User: The target is the beta-lactamase-inhibitor-like PepSY-like domain-containing protein from Cytophagales.

Target sequence: MKKVVAILSLVLFAGAMQTSYASNSVIATEIQNDELVKITIDELPAPVKETLATPAYQNWSIEEAFYNKTKDHYELSVKNGAESKTLKFGKDGKEIK

Starting nanobody, numbered sequentially along the chain: DVQLQESGGGLVQAGGSLRLSCAASGSNLGKTMVGWWRQAPGKEREFVARIVGGVGPNLADSVKGRFTISIDSAENTLALQMNRLKPEDTAVYYCFASYGGEYWGQGTQVTVSS

Modelled complex:
């Protein structure tokens, strides 16, 4: 989990750019955290949109959609009443576990 | 923020047609998940149709072959064409949009007399 640690640790490197250990810490932090790009629903691949249109997904509303640059897949924060989860999809529209 | 306003409801004889429209402001309907739900007197709200990011449609089995859903990108409106209407289609029809929240219109009444 906690990738949040990376966020705070980064501030620590505002002035520490020359030490290889500090550079390694920053690099390790970036490696541990995925790079997510917020996108609109129309920017999802057509196969993903087709899957979301099927009855299996009809009760989920979409809060946010992201492209995960690190893993080269798509992630959606979805909600059904008080229930929330993240759905992940490849470009082919298949859900990833 | 997204605002949705339905129109086109009314009273119609069984076998007739109506076209519902939903005008949107604050968001591009082609870039969201949009659709229609309905609620009949004394019943739970039920899914009718939707379009996901411009891809679809997905329609409830009870309306397939009779209803058509579409987006007019130039006007930023969502339409529901309802043909061969039956008394059991009587309900308040709600426009729905989802991205960054759930947004609902105020509803428009459709009444189908036998």
């Amino acid at each position: 989990m906690k990738k949040v640690v990376a966020i705070l640790s980064l501030v620590l490197f505002a002035g520490a750019m020359q030490t290889s250990y500090a550079s390694n810490s920053v690099i390790a932090t970036e490696i541990q955290n995925d790079e997510l790009v917020k996108i609109t629903i129309d920017e999802l691949p057509a196969p993903v949109k087709e899957t979301l249109a099927t009855p299996a997904y009809q009760n989920w509303s979409i809060e946010e959609a992201f492209y995960n640059k690190t893993k080269d897949h798509y992630e959606l924060s979805v909600k059904n009443g008080a229930e929330s989860k993240t759905l992940k999809f490849g470009k082919d529209g298949k859900e990833i576990k | 923020d997204v605002q949705l306003q339905e129109s086109g409801g009314g009273l119609v004889q069984a076998g007739g047609s109506l076209r519902l429209s939903c005008a949107a402001s604050g968001s591009n309907l082609g870039k969201t998940m949009v659709g229609w739900w309905r609620q009949a007197p004394g019943k739970e709200r039920e899914f009718v149709a939707r379009i996901v990011g411009g891809v679809g449609p997905n329609l409830a089995d009870s309306v397939k072959g009779r209803f058509t859903i579409s987006i007019d990108s130039a006007e930023n409106t969502l339409a529901l064409q309802m043909n061969r209407l039956k008394p059991e289609d009587t309900a308040v029809y709600y426009c729905f949009a989802s991205y960054g929240g759930e947004y609902w219109g105020q509803g428009t009444q459709v009444t189908v007399s036998s």

Advisor: The structures and effects discussed here come from a computational model and remain unverified by measurement.

User: What does p.Val55Ser + p.Gly56Ala do to the nanobody's CDR2?

Advisor: It brings a large predicted gain and becomes the template, the design that the next mutant is built on and compared with. Val55 rests against the target's helical Lys49 and Glu50, whereas Ser55 only grazes Lys49. Ala56 takes up contact with both, which Gly56 never steadily makes. Elsewhere, the binder's Lys31 reaches target Thr40, and its Glu102 loses a hydrogen bond to target Ser61. A small polar residue beside a methyl group may suit this charged patch, though neither substitution is tested alone.

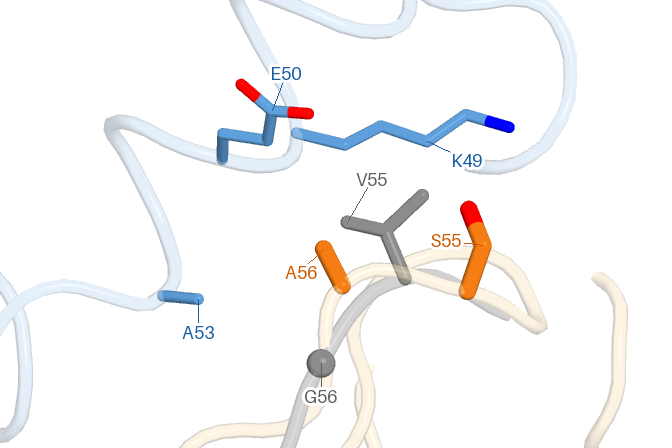
p.Val55Ser + p.Gly56Ala beside target Lys49, Glu50 and Ala53, with old side chains gray, new ones orange and target residues blue. Here and below, any dashes link polar atoms that lie close in one sampled model; the text follows the consensus of the predictions, so the two can differ.

User: And p.Thr32Ile + p.Asn58Gln + p.Tyr99Gly, one in each CDR?

Advisor: The modelled interface improves, and all three are carried forward. The binder's Asn58 hydrogen-bonds to the backbone of target Ala53; the longer Gln58 instead lies against Ala53 and Thr54 and bonds to the target's own Gln58. Gly99 keeps the backbone bond to target Ile62 but gives up tyrosine's contacts with Ile39, Thr40, Ile41, Glu63 and Glu64. Position 32 skims target Ile41 either way. The binder's Arg50 also loses its hold on Ala53, and Gly100 its backbone bond to Ile62. Glutamine's reach may outweigh these losses, but the credit cannot be divided.

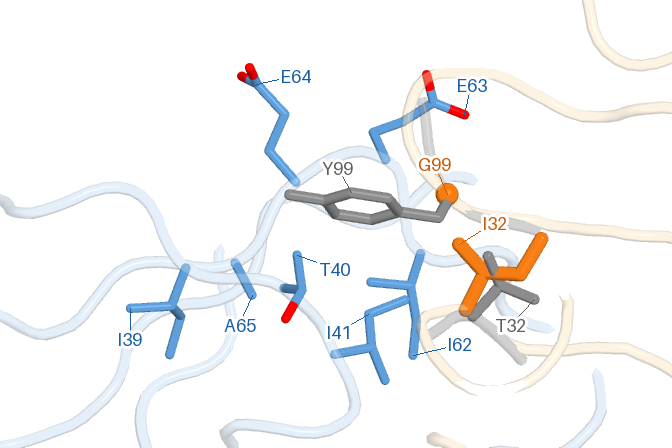
p.Tyr99Gly and p.Thr32Ile, with target Ile39 to Ile41 and Ile62 to Ala65.

User: What about p.Val34Ala + p.Pro57Thr + p.Gln58Asn?

Advisor: This mutant is far inferior by the score, so the template stays. Asn58 regains the bond to the target's Ala53 backbone but no longer reaches its Thr54 or Gln58, and the binder's Arg50 loses a bond to the Thr54 backbone. Position 34 makes no steady contact and position 57 hardly any, before or after. The shorter amide is a plausible cause, although Ala34 might also loosen the nanobody's core.

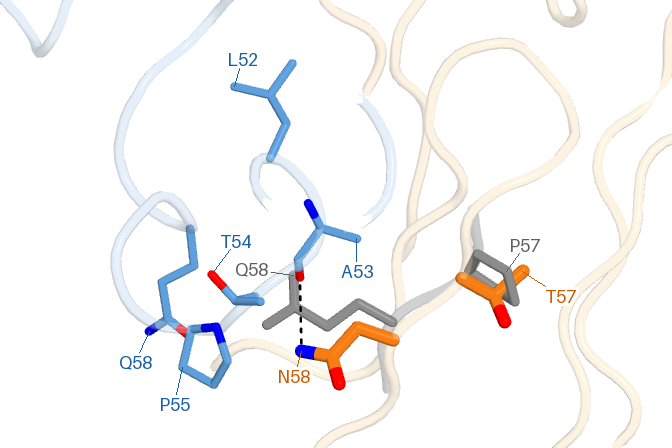
p.Gln58Asn and p.Pro57Thr, with target Leu52 to Pro55 and Gln58.

User: How does p.Lys31Pro fare in CDR1?

Advisor: It is predicted to be harmful. Lys31 forms a backbone bond with target Ile41 and leans on Asp42. Pro31 touches Thr40 and bonds to the backbones of both Ile41 and Asp42, so the contacts do not explain the loss. The rigid ring may strain the loop.

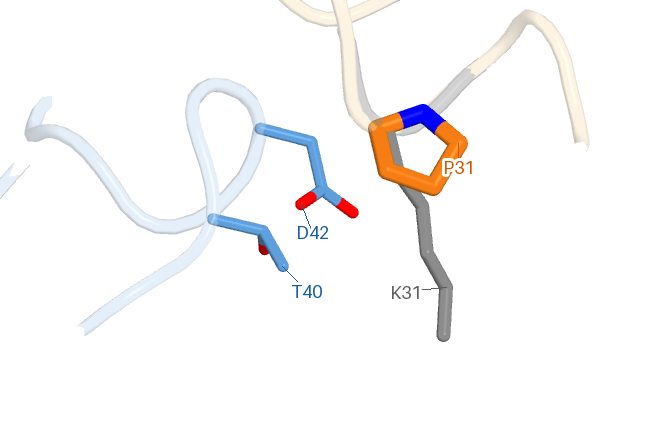
p.Lys31Pro beside target Thr40 and Asp42.

User: What happens with p.Val52Ala in CDR2?

Advisor: The predicted loss is large, and the model can no longer place the nanobody reliably. Val52 nestles among target Lys49, Leu52 and Ala53. Alanine probably leaves that largely nonpolar spot underfilled, and this lone change marks the valine as a likely anchor.

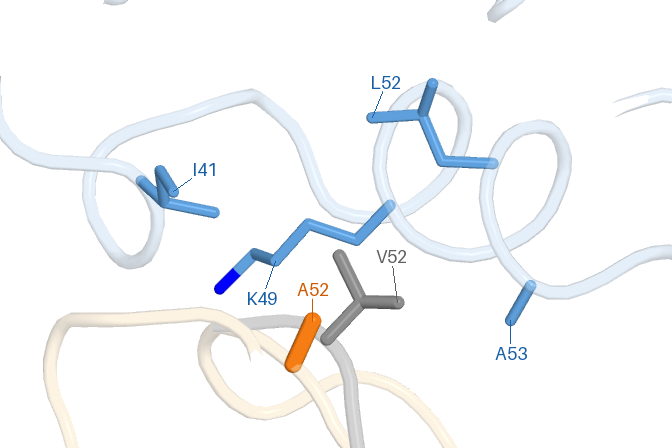
p.Val52Ala laid onto the template's pose, with target Ile41, Lys49, Leu52 and Ala53.

User: And p.Pro57Ile, in the same loop?

Advisor: The mutant is superior by the score and becomes the template. Proline and isoleucine both just brush target Ala53, so the direct contacts offer no explanation. Isoleucine may let CDR2 settle into a more suitable shape.

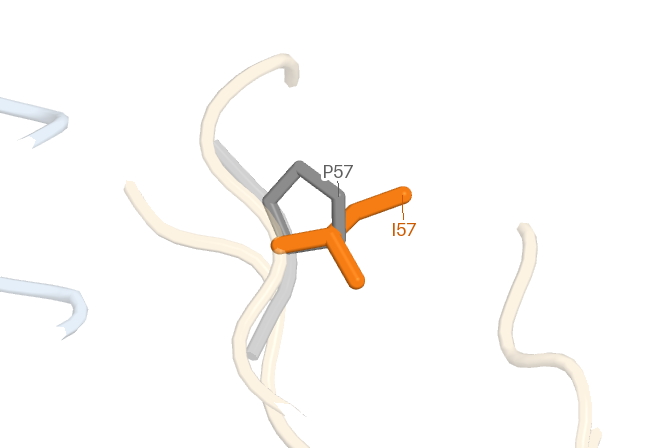
p.Pro57Ile, with no target residue close enough to be drawn.

User: What comes of p.Ser55Lys + p.Ile57Ser + p.Gly100His?

Advisor: The modelled interface deteriorates sharply. In the current template, Ser55 hydrogen-bonds to target Lys49. Lys55 loses that bond and brings like charges together, and the binder's Gly53 also lets go of Lys49. In CDR3, His100 only skims target Ile62 and Glu63, where glycine bonds to the Glu63 backbone. Position 57 stays marginal. Either loop could account for the loss.

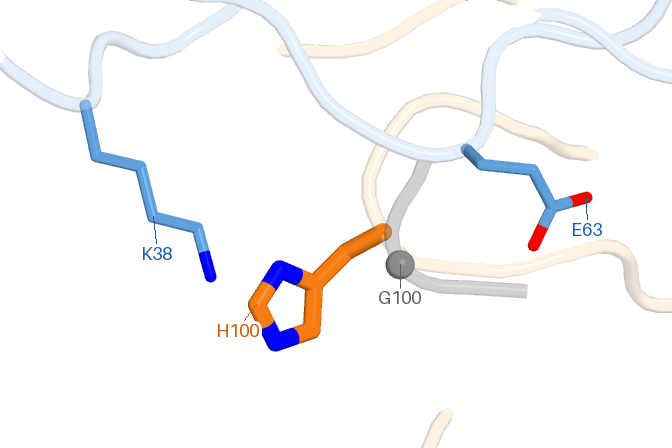
p.Gly100His beside target Lys38 and Glu63.

User: What about p.Ser98Leu + p.Gly99Tyr + p.Gly100Asn, all in CDR3?

Advisor: They are predicted to be very harmful, leaving no dependable binding arrangement. In the template, Ser98 touches target Ser61, and the three residues hydrogen-bond to the backbone of the target's strand at Ile62 and Glu63. Larger side chains may prevent that close approach. Tyr99 does fit in the starting design, however, so its neighbours or the combination are more suspect.

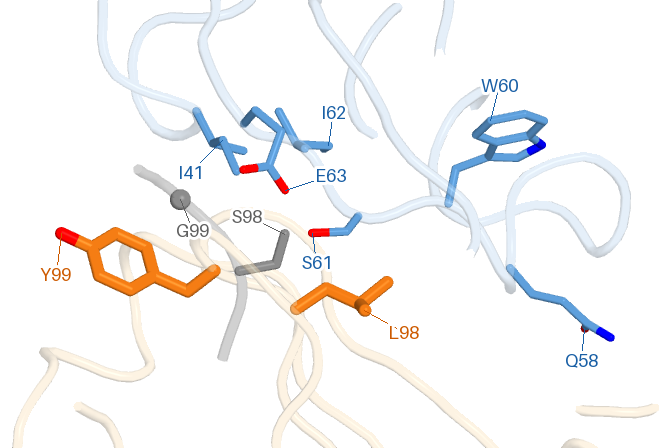
p.Ser98Leu and p.Gly99Tyr, with target Ile41, Gln58 and Trp60 to Glu63.

User: What is the effect of p.Arg50Ile in CDR2?

Advisor: A large predicted loss. The template's Arg50 hydrogen-bonds to the backbone of target Leu52, Thr54 and Tyr57 and lies along target Gln58. Isoleucine has no side-chain donors and merely rests on Ala53. The binder's Gly53 also releases Lys49, and its Gln58 releases target Thr54 and Gln58, while Gly100 gains a backbone bond to Ile62. Arginine thus appears to hold the surrounding CDR2 contacts in place.

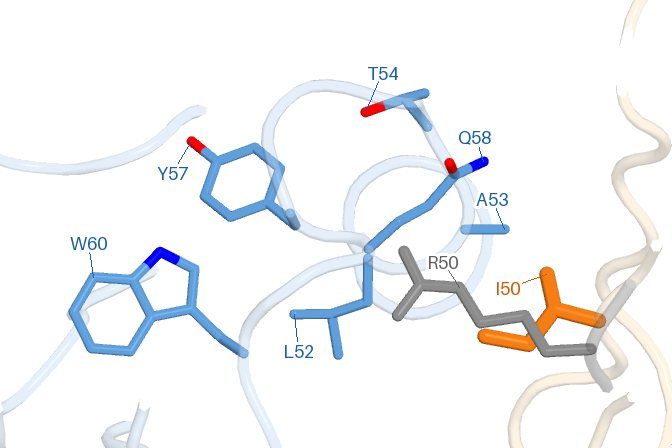
p.Arg50Ile, with target Leu52 to Thr54, Tyr57, Gln58 and Trp60.

User: And p.Gly30Ser + p.Gln58Asn + p.Gly99Asp?

Advisor: By the score, this mutant is far inferior. Asn58 again trades target Thr54 and Gln58 for a bond to the Ala53 backbone. Asp99 loses the backbone bond to Ile62 and puts a negative charge near target Glu63, while position 30 stays at the fringe of Asp42. The binder's Gly53 loses its Lys49 bond, though Arg50 gains one to the target's Gln58 backbone. The changes at 58 and 99 are both plausible causes.

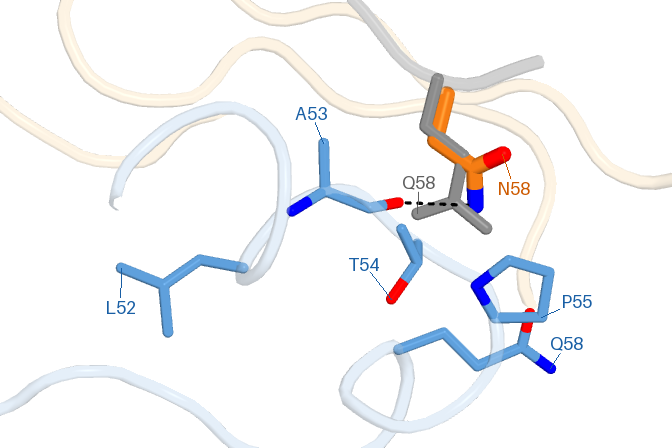
p.Gln58Asn, with target Leu52 to Pro55 and Gln58.

User: How about p.Ile32Val + p.Gly99Val + p.Gly101Ala?

Advisor: The modelled interface deteriorates. Val99 only grazes target Ile62 and Glu63, without glycine's backbone bond, and Ala101 loses the faint contact Gly101 has with the same pair. Val32, like isoleucine, hardly meets target Ile41. Weaker pairing between CDR3 and the strand is the likeliest reason.

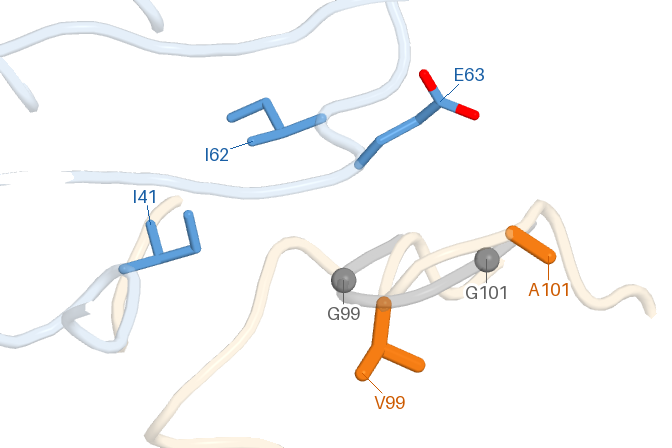
p.Gly99Val and p.Gly101Ala, with target Ile41, Ile62 and Glu63.

User: What does p.Arg50Leu give?

Advisor: It is predicted to be harmful, though less so than isoleucine. Leu50 likewise rests on target Ala53 and forfeits arginine's bonds to the target backbone. The binder's Gly53 and Gln58 lose the same contacts, and Gly100 again gains its Ile62 bond. The contacts do not distinguish the two mutants, but both suggest that a hydrophobic side chain cannot replace arginine's donors.

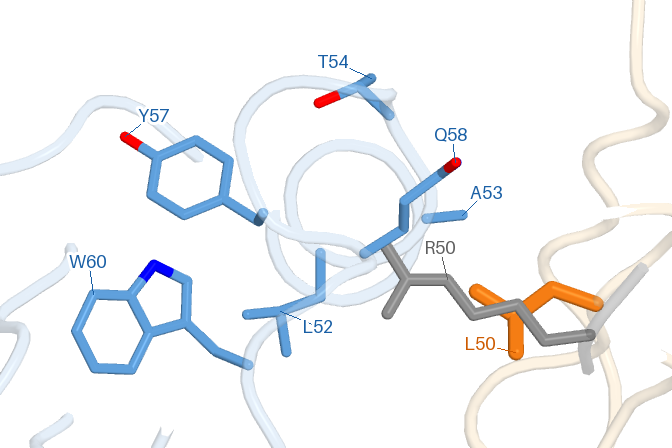
p.Arg50Leu, with target Leu52 to Thr54, Tyr57, Gln58 and Trp60.

User: And p.Lys31Thr?

Advisor: This one is predicted to be harmless, with no clear gain, so the template keeps lysine. Thr31 preserves the backbone bond to target Ile41 and the contact with Asp42, and also touches Thr40. The positive charge seems dispensable, which suggests proline's trouble lies in its ring.

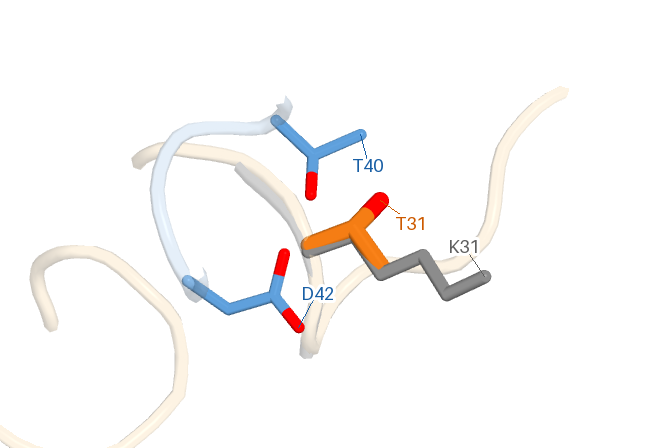
p.Lys31Thr beside target Thr40 and Asp42.

User: What follows from p.Val52Leu + p.Gly53Arg + p.Gly101Lys?

Advisor: A large predicted loss, with no trustworthy placement of the nanobody. In the template, Val52 fits against target Lys49, Leu52 and Ala53, and Gly53 bonds to Lys49 through its backbone. Larger residues may crowd this helix, and arginine could repel Lys49. Lys101 replaces a glycine at the edge of the target's strand, and its share is unknown.

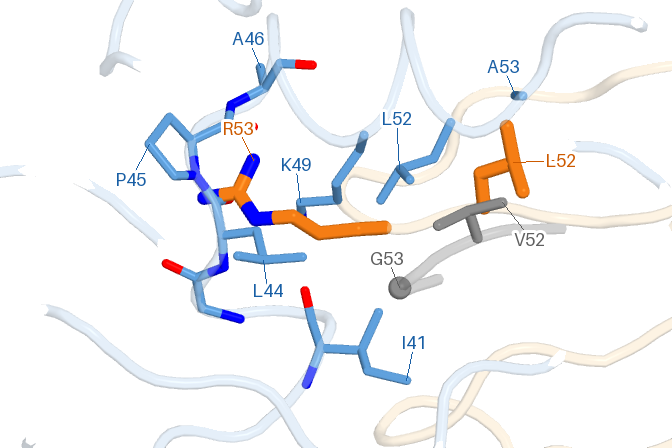
p.Gly53Arg and p.Val52Leu laid onto the template's pose, with target Ile41, Glu43 to Ala46, Lys49, Leu52 and Ala53.

User: What about p.Gly99Asp + p.Gly100Pro?

Advisor: The mutant is inferior by the score. The glycines' backbone bonds to target Ile62 and Glu63 both disappear: Asp99 only brushes Ile62, and Pro100 just sits against Glu63. Proline has no backbone NH to donate, and aspartate may be unwelcome near the acidic strand.

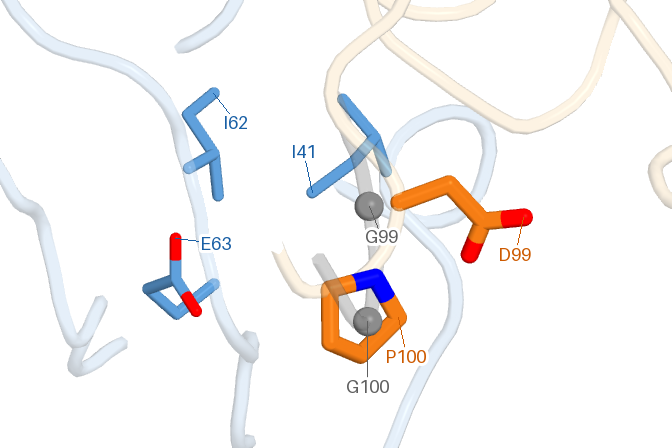
p.Gly99Asp + p.Gly100Pro, with target Ile41, Ile62 and Glu63.

User: And p.Gly53Val + p.Gln58His?

Advisor: The modelled interface deteriorates so much that the binding position becomes uncertain. Valine may obstruct the binder's close backbone approach to target Lys49. Histidine may fail to copy glutamine's flexible reach across target Ala53 and Thr54 to Gln58. Neither is tested separately.

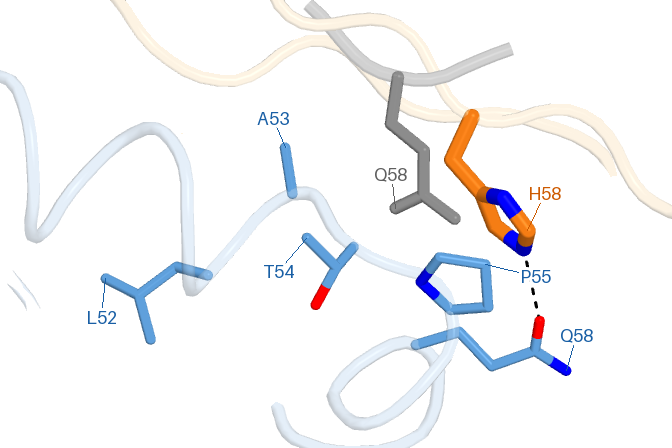
p.Gln58His, with target Leu52 to Pro55 and Gln58.

User: How does p.Gly30Arg do in CDR1?

Advisor: The score is essentially unchanged, and the template stays. Arginine, like glycine, has only glancing contact with target Asp42. Despite their opposite charges, no salt bridge appears, so this position seems peripheral.

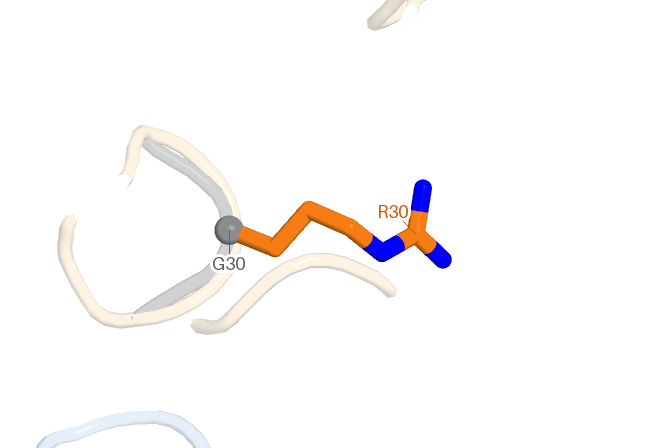
p.Gly30Arg, with no target residue near enough to be drawn.

User: What about p.Arg50Ile + p.Gln58Leu?

Advisor: Together they are predicted to be very harmful, and the model finds no convincing complex. Neither new side chain can form the hydrogen bonds that Arg50 makes to the target's Leu52, Thr54 and Tyr57 backbone, or that the binder's Gln58 makes to target Gln58. Ile50 alone already brings a large loss, and Leu58 may compound it.

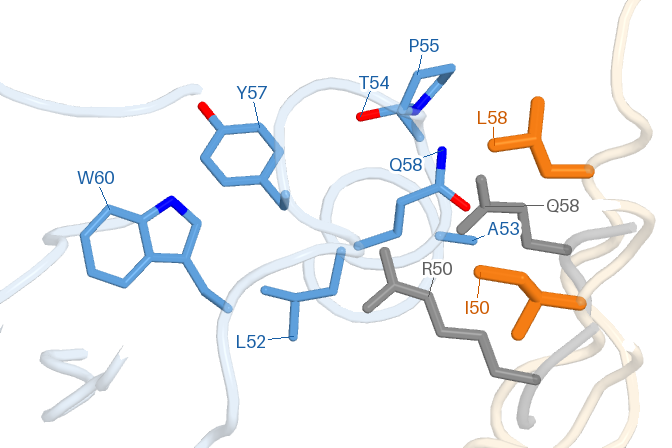
p.Gln58Leu and p.Arg50Ile, with target Leu52 to Pro55, Tyr57, Gln58 and Trp60.

User: Which design is best overall?

Advisor: The template carrying p.Thr32Ile + p.Val55Ser + p.Gly56Ala + p.Pro57Ile + p.Asn58Gln + p.Tyr99Gly. It is far superior to the start by the score, and its interface is modelled with confidence.

Final sequence: DVQLQESGGGLVQAGGSLRLSCAASGSNLGKIMVGWWRQAPGKEREFVARIVGGSAIQLADSVKGRFTISIDSAENTLALQMNRLKPEDTAVYYCFASGGGEYWGQGTQVTVSS

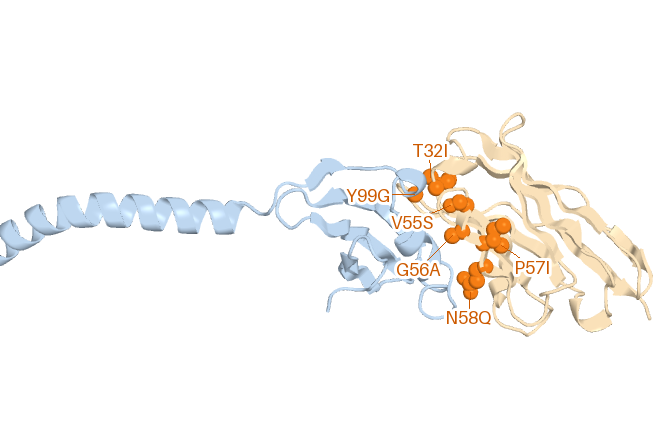
The whole final complex, with the target pale blue, the binder pale orange and side chains that differ from the start as orange spheres.

User: What does this target want from a binder?

Advisor: The predictions favor a CDR2 that combines hydrogen bonding with a close fit. The clearest requirements are Arg50, donating bonds to the target's Leu52, Thr54 and Tyr57 backbone, and Val52, filling the spot between Lys49, Leu52 and Ala53. Ile57 is preferred to proline, for reasons the contacts do not reveal.

On evidence from combined substitutions, they also favor small residues facing target Lys49 and Glu50, namely Gly53, Ser55 and Ala56, and a long amide at binder position 58 to reach target Thr54 and Gln58. In CDR3, compact Ser98, Gly99 and Gly100 keep the hydrogen bonds to the target's strand at Ile62 and Glu63. In CDR1, position 31 bonds to target Ile41 through its backbone and accepts lysine or threonine, while position 30 takes glycine or arginine.

The predictions argue against hydrophobic replacements for Arg50, alanine at 52 and proline at 31. Less certainly, they disfavor bulk at 53, a shorter side chain at 58, positive charge facing target Lys49, and CDR3 changes that break the pairing with the strand.